Scientist: The target is a DUF4189 domain-containing protein from an unclassified Dyella: MRYLSRWGSIATSNTTQKMGVSFGELSQSIAQRNAMERCASPDCRIDFTYRDQCVAVAWGATYSSMSSAMTVDEASAISMKRCRKKTSDCQIVYTECSPAEQVP

The starting nanobody, numbered sequentially, is: QVQLVESGGGLVQAGGSLRLSCAASGITFPINYMGWYRQAPGKERELVAGINWRSGPTYYADSVKGRFTISRDNAKNTVYLQMNSLKPEDTAVYYCAALIGDYSLENYWGQGTQVTVSS

Structure prediction before any mutation:
């Protein structure tokens, strides 16, 4: 059994408030490039990149957090804990998984 | 073009109830999240309740827990806020928000609906 790593990334823009995401990509650079293209603004920046895991994004009143773990539930718990340490009104608004791909 | 349209606001006596609705139209990409926020005069906009559209978890501000319930109708792309045991401090403009997209995610806002709770 062999597994190939699969990457995901999140890019955001402060001016447009858009979020570009990628997952299941063959490399870190592809994941980051695709997230940046999907964010589609000159001020976009990479906020988070992960591999072979799931991501959760928590939004709070004055702070947002992004964390990854092997499951959505674990990633969500981590992101909520980090958000609640900094601000009020925390909630999970986006989750996704990028598991390693098993190859023959 | 995505539009969020709120309805159900109005004037109500303390202890009363209201039900807000927000219908999303022009949807060509998945909804990830919908929620309700409110803004009272002189205050910052704050979360009231939210629902993760894909997985279903709900979230509530501490000030409304036990009194407000968020729910959804997936077939109508509509979110509801049942507001019970209303208090004067619940008076605010209530806004619907939605995070929509598959790879390019964008947050949309409605125009808001006034809720006024008299003592």

Where does it sit?

Colleague: Mostly on the target's strands, around K18 to F23, W59 and Q91 to E96, with helix residues R38 and M80 alongside. The binder's CDR3 makes backbone hydrogen bonds with target M19 and V21, while CDR1, CDR2 and framework residues gather around target Q91 to E96. All structures and binding outcomes here are computed predictions, and none comes from an assay.

Scientist: What happens with G50S in CDR2 and S104D in CDR3?

Colleague: The variant is predicted to bind far more weakly. S50 gains a hydrogen bond to target Q91, but D104 loses serine's bond to the backbone of target R38 and only grazes its neighbors. That spot may suit a small hydroxyl better than a carboxylate, though either swap could be responsible.

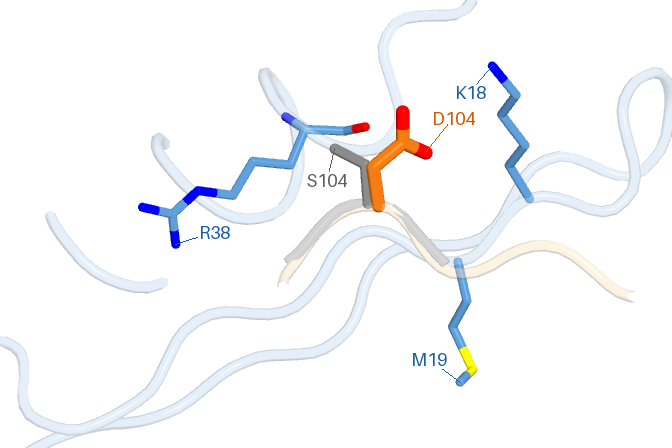
S104D near target K18, M19 and R38, with the old side chain gray, the new one orange and target residues blue. These views use one predicted model apiece and draw its polar contacts as dashes; the discussion ignores those that don't recur across predictions.

Scientist: And S104Y with L105I, both in CDR3?

Colleague: Predicted affinity falls sharply, and no reliable pose emerges. In the starting design, L105 lies against target M19, V21 and Y94 and pairs its backbone with M19. Isoleucine branches closer to the backbone and tyrosine is much larger than serine, so either might crowd this stretch.

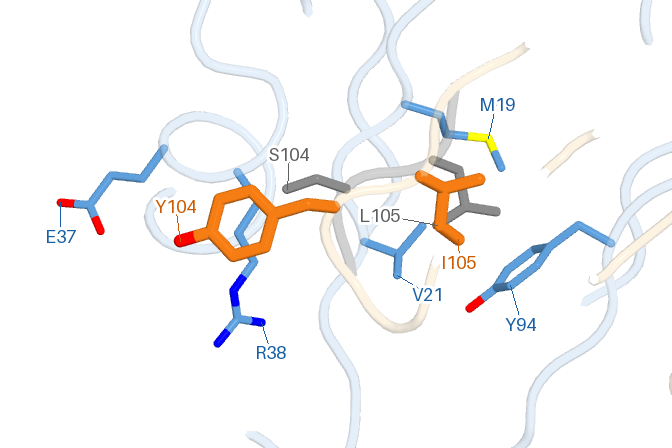
L105I and S104Y with target M19, V21, E37, R38 and Y94.

Scientist: How about R54G in CDR2 with E106T in CDR3?

Colleague: That ranks worse. Glycine gives up arginine's salt bridge to target E96 and its hydrogen bond to the T95 backbone. T106 hardly reaches target K18, where glutamate rested, and binder Y59 loses touch with target M80 and I92. Losing the charge pair is a plausible cost.

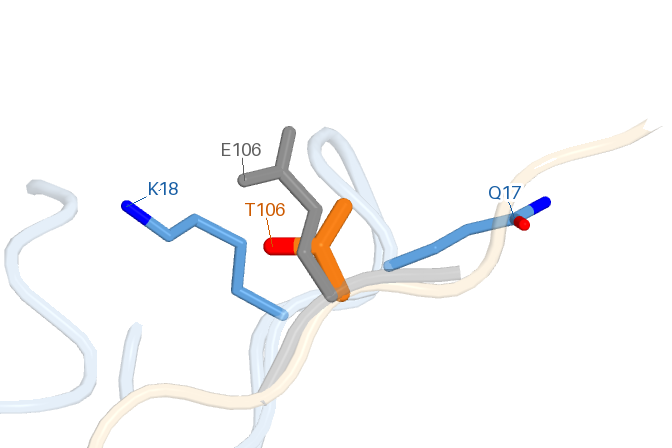
E106T beside target Q17 and K18.

Scientist: Suppose Y59R in CDR2 accompanies Y103P in CDR3.

Colleague: The calculation strongly disfavors it and cannot place the binder confidently. Y59 lay against target M80, Q91 and I92, while Y103 met target F23 and R38 and bonded to V21 backbone to backbone. Both aromatic rings go, and proline, lacking an amide hydrogen, may also disrupt that pairing.

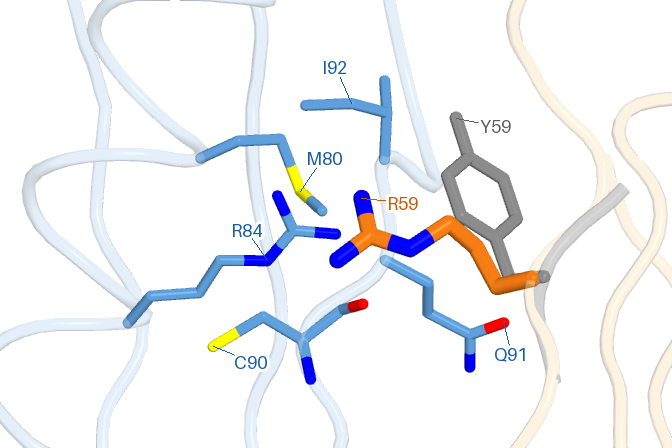
Y59R laid onto the earlier design's pose, with target M80, R84, C90, Q91 and I92.

Scientist: What about G50D and Y103Q?

Colleague: This variant is predicted to bind much worse, with no dependable pose. Aspartate puts a charge where glycine just brushed target Q91, perhaps with little room. Glutamine can still make backbone bonds, but offers no ring to target F23 and R38.

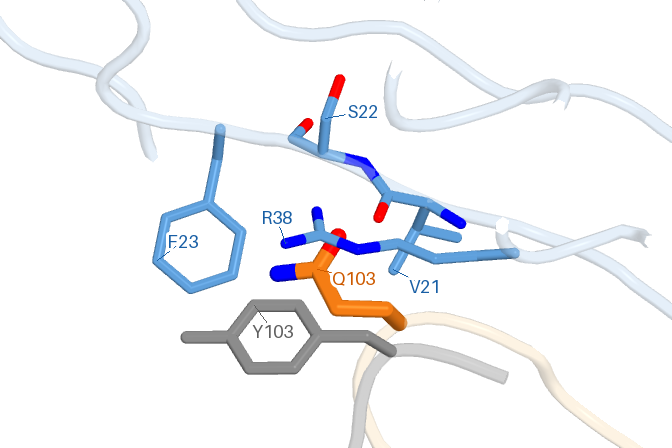
Y103Q laid onto the earlier design's pose, with target V21, S22, F23 and R38.

Scientist: Take N32H in CDR1 together with R54K.

Colleague: Predicted affinity rises, and this becomes the running best. H32 settles against target Y94, which asparagine only skimmed. K54 keeps the E96 salt bridge and the T95 backbone bond, although binder L105 slips off the target's M19 side chain. The new ring contact may explain the gain, but the swaps are not separated.

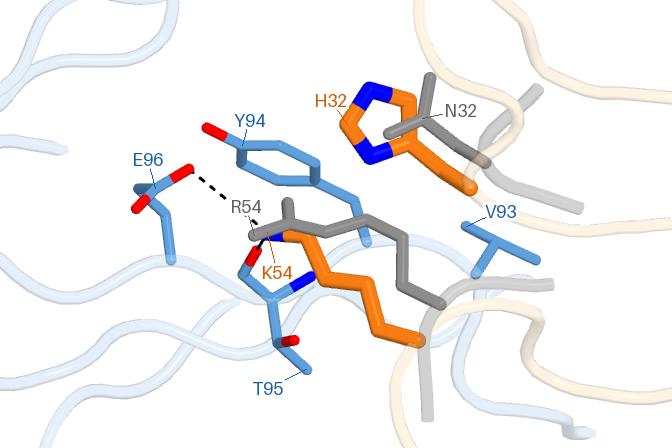
R54K and N32H with target V93, Y94, T95 and E96.

Scientist: On that background, what do Y59D and L105M do?

Colleague: The variant ranks about the same, so neither is kept. D59 trades tyrosine's packing for a salt bridge to target R84 and a backbone bond to Q91. M105 retains leucine's contacts and adds packing against target M19. Binder G50 and T58 gain hydrogen bonds to the target, while Y37 loses its bond to Q91. Gains and losses may cancel.

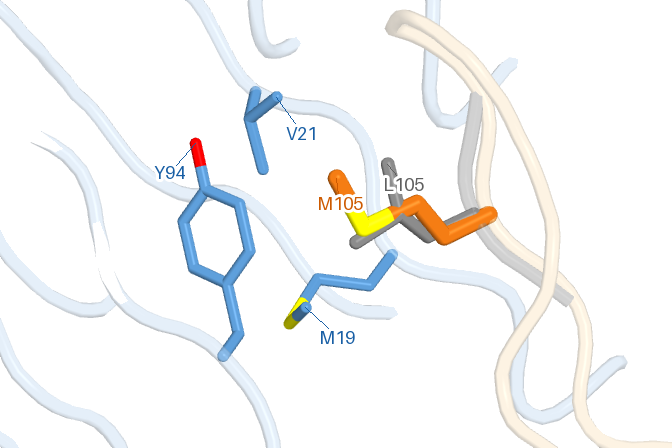
L105M among target M19, V21 and Y94.

Scientist: And Y33F in CDR1 with K54D?

Colleague: It is predicted to bind far more weakly than the running best. F33 still covers target Q91 and V93 but lacks the hydroxyl that bonded to Q91. D54 loses both the T95 bond and the E96 salt bridge, and like charges may now repel. Binder Y59 also shifts from target M80 and I92 toward D89.

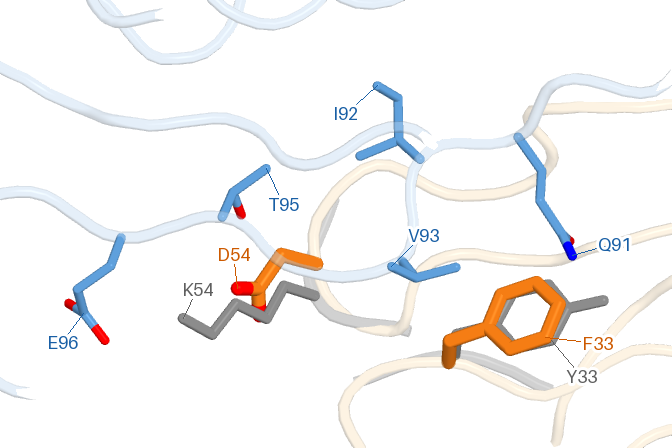
Y33F and K54D with target Q91, I92, V93, T95 and E96.

Scientist: How does L99I with Y103F fare in CDR3?

Colleague: It ranks worse, and the contacts do not explain why. I99 meets target W59 and V93 as leucine did, F103 preserves tyrosine's contacts, and binder L105 even regains its packing against target M19.

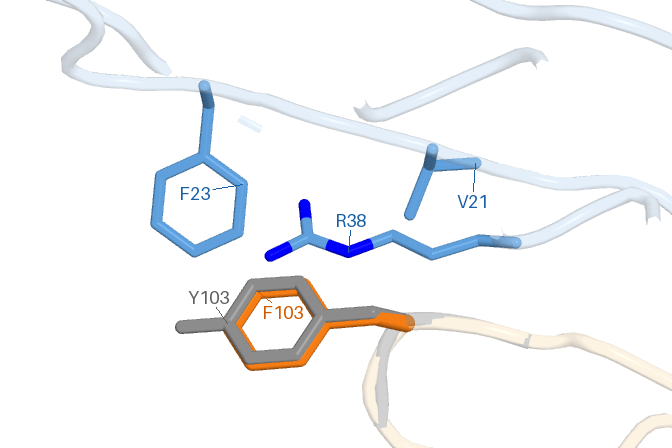
Y103F beside target V21, F23 and R38.

Scientist: What about L99T and L105V?

Colleague: Predicted affinity drops steeply. T99 keeps target V93 but loses W59, while V105 maintains the backbone pairing and touches target M19, V21 and Y94. Elsewhere, binder Y33, N52 and K54 lose hydrogen bonds to target Q91, I92 and T95. The shorter side chains may change how the whole binder sits.

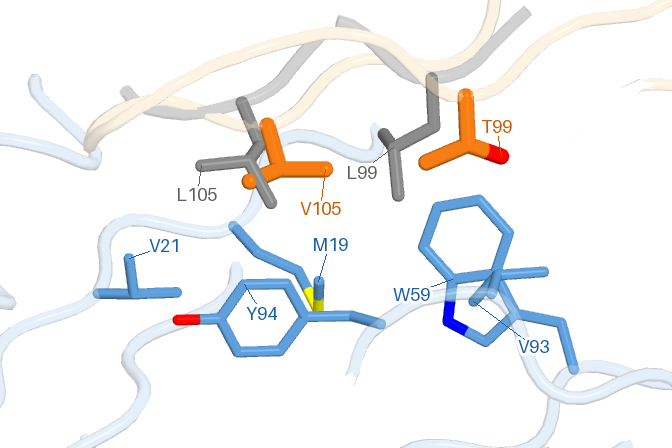
L105V and L99T with target M19, V21, W59, V93 and Y94.

Scientist: Consider Y33L with S104R.

Colleague: That is heavily disfavored by the calculation, and its pose is uncertain. Leucine cannot supply tyrosine's hydrogen bond to target Q91. Arginine replaces a small serine with a long positive side chain near target R38 and K18, which could cause crowding or repulsion.

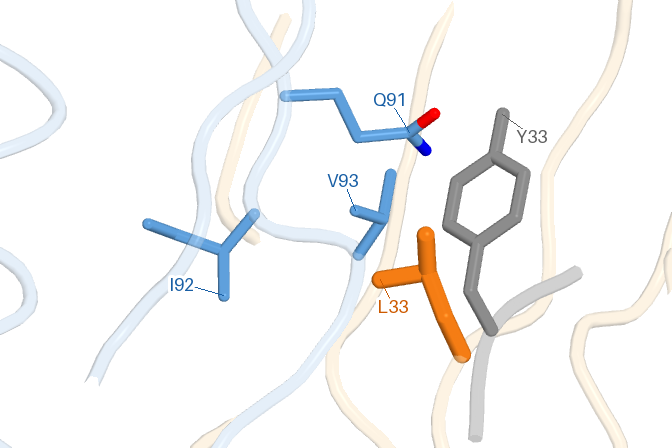
Y33L near target Q91, I92 and V93.

Scientist: And if S104R comes with L99G?

Colleague: The variant ranks far worse, again without a trustworthy pose. Glycine removes the side chain that met target W59 and V93, and may loosen CDR3. S104R is common to this variant and the previous one, which makes it suspect, but it never appears alone.

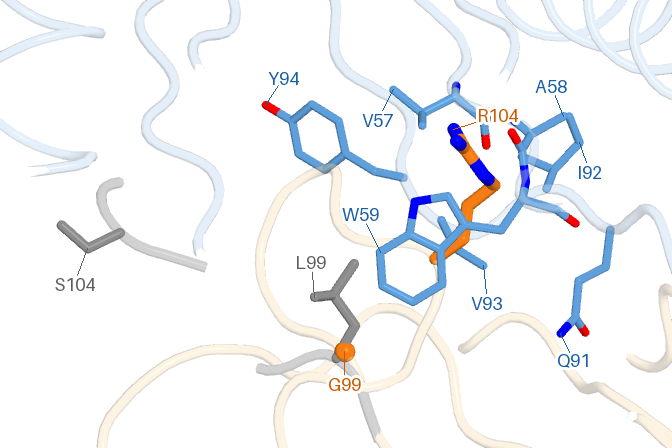
S104R and L99G laid onto the earlier design's pose, with target V57, A58, W59 and Q91 to Y94.

Scientist: What comes of F29V in CDR1 and N107L in CDR3?

Colleague: This is predicted to bind more tightly and becomes the running best, keeping H32 and K54. L107 retains asparagine's contact with target W59, adds packing against Q17, and bonds to Q17 backbone to backbone. Binder Y59 also gains a bond to the target's I92 backbone. Position 29 has no stable target contact before or after, so leucine seems the likelier cause, though V29 could act indirectly.

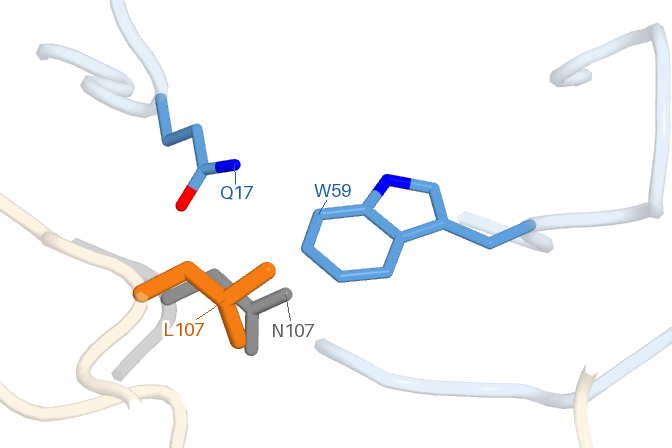
N107L with target Q17 and W59.

Scientist: From there, what about S104T and E106Q?

Colleague: Predicted affinity is essentially unchanged, so the running best stays. Threonine keeps the bond to the target's R38 backbone and also touches K18, consistent with a preference for a small hydroxyl. Q106 still rests against K18 but loses the salt bridge that E106 makes in the running best.

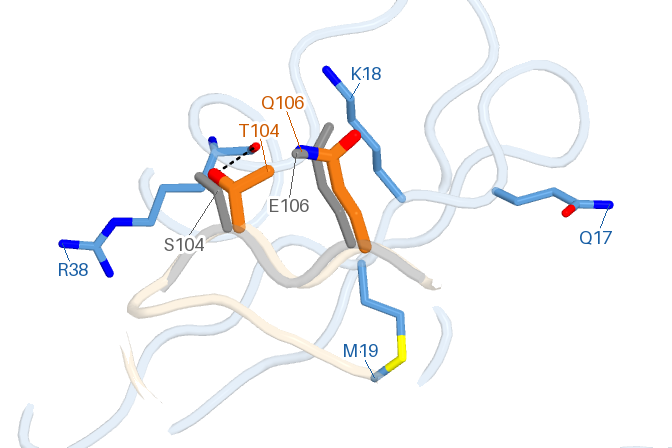
S104T and E106Q with target Q17, K18, M19 and R38.

Scientist: And S55D in CDR2 with E106Q?

Colleague: It ranks level with the running best and is not adopted. S55 had no lasting target contact, and aspartate only brushes target V72 and T95. Q106 loses the salt bridge and most of its contact with target K18, suggesting that pairing contributes little.

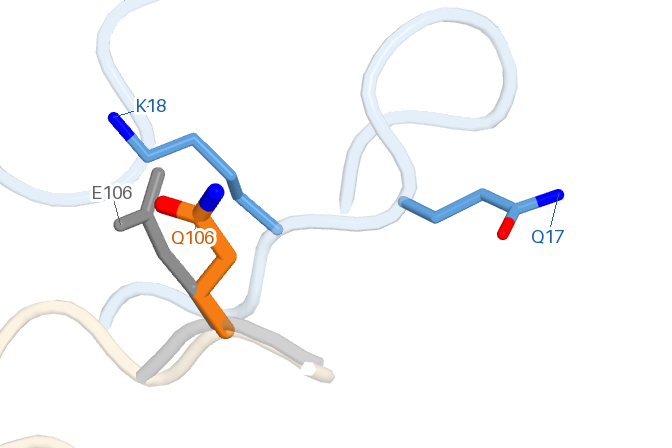
E106Q near target Q17 and K18.

Scientist: What if D102R in CDR3 accompanies E106Q?

Colleague: The variant is predicted to bind about as well, and the running best stands. Residue 102 only grazes target V21 with either charge, which may be why the reversal is tolerated. Q106 again touches target K18 without a salt bridge.

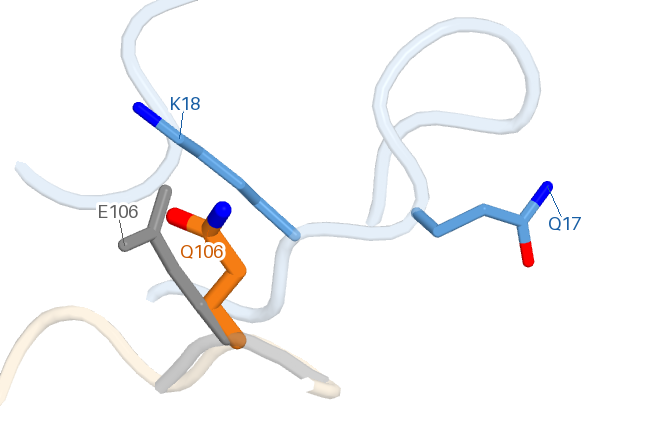
E106Q alongside target Q17 and K18.

Scientist: Which design comes out best overall?

Colleague: The one carrying F29V, N32H, R54K and N107L, which ranks better than the start and has a confidently predicted interface: QVQLVESGGGLVQAGGSLRLSCAASGITVPIHYMGWYRQAPGKERELVAGINWKSGPTYYADSVKGRFTISRDNAKNTVYLQMNSLKPEDTAVYYCAALIGDYSLELYWGQGTQVTVSS

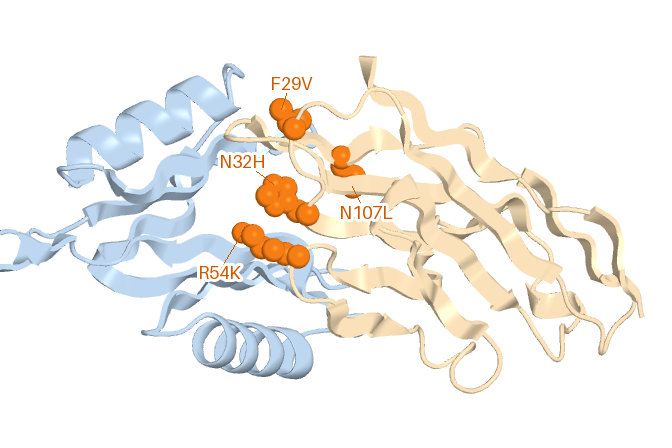
The final complex, target pale blue and binder pale orange, with side chains that differ from the start as orange spheres.

Scientist: So what does this target want from a binder?

Colleague: Every variant pairs two swaps, so individual preferences are inferences. The predictions favor a CDR3 whose backbone at 103, 105 and 107 bonds with target V21, M19 and Q17. They favor tyrosine at 103, serine or threonine at 104, leucine or methionine at 105, and leucines at 99 and 107 against target W59.

Along the other strand, they favor H32 against target Y94, Y33 bonding to Q91, and a positive residue at 54 facing E96, with Y37 and N52 adding hydrogen bonds. Position 59 can pack as tyrosine or, apparently, reach target R84 as aspartate. Positions 55 and 102 seem tolerant, and 106 accepts glutamine.

The calculation disfavors variants with bulk or charge at 104, early branching at 99 or 105, no side chain at 99, or no positive charge at 54. Replacing G50, Y33 or Y103 also accompanies weaker predicted binding in every variant that does so.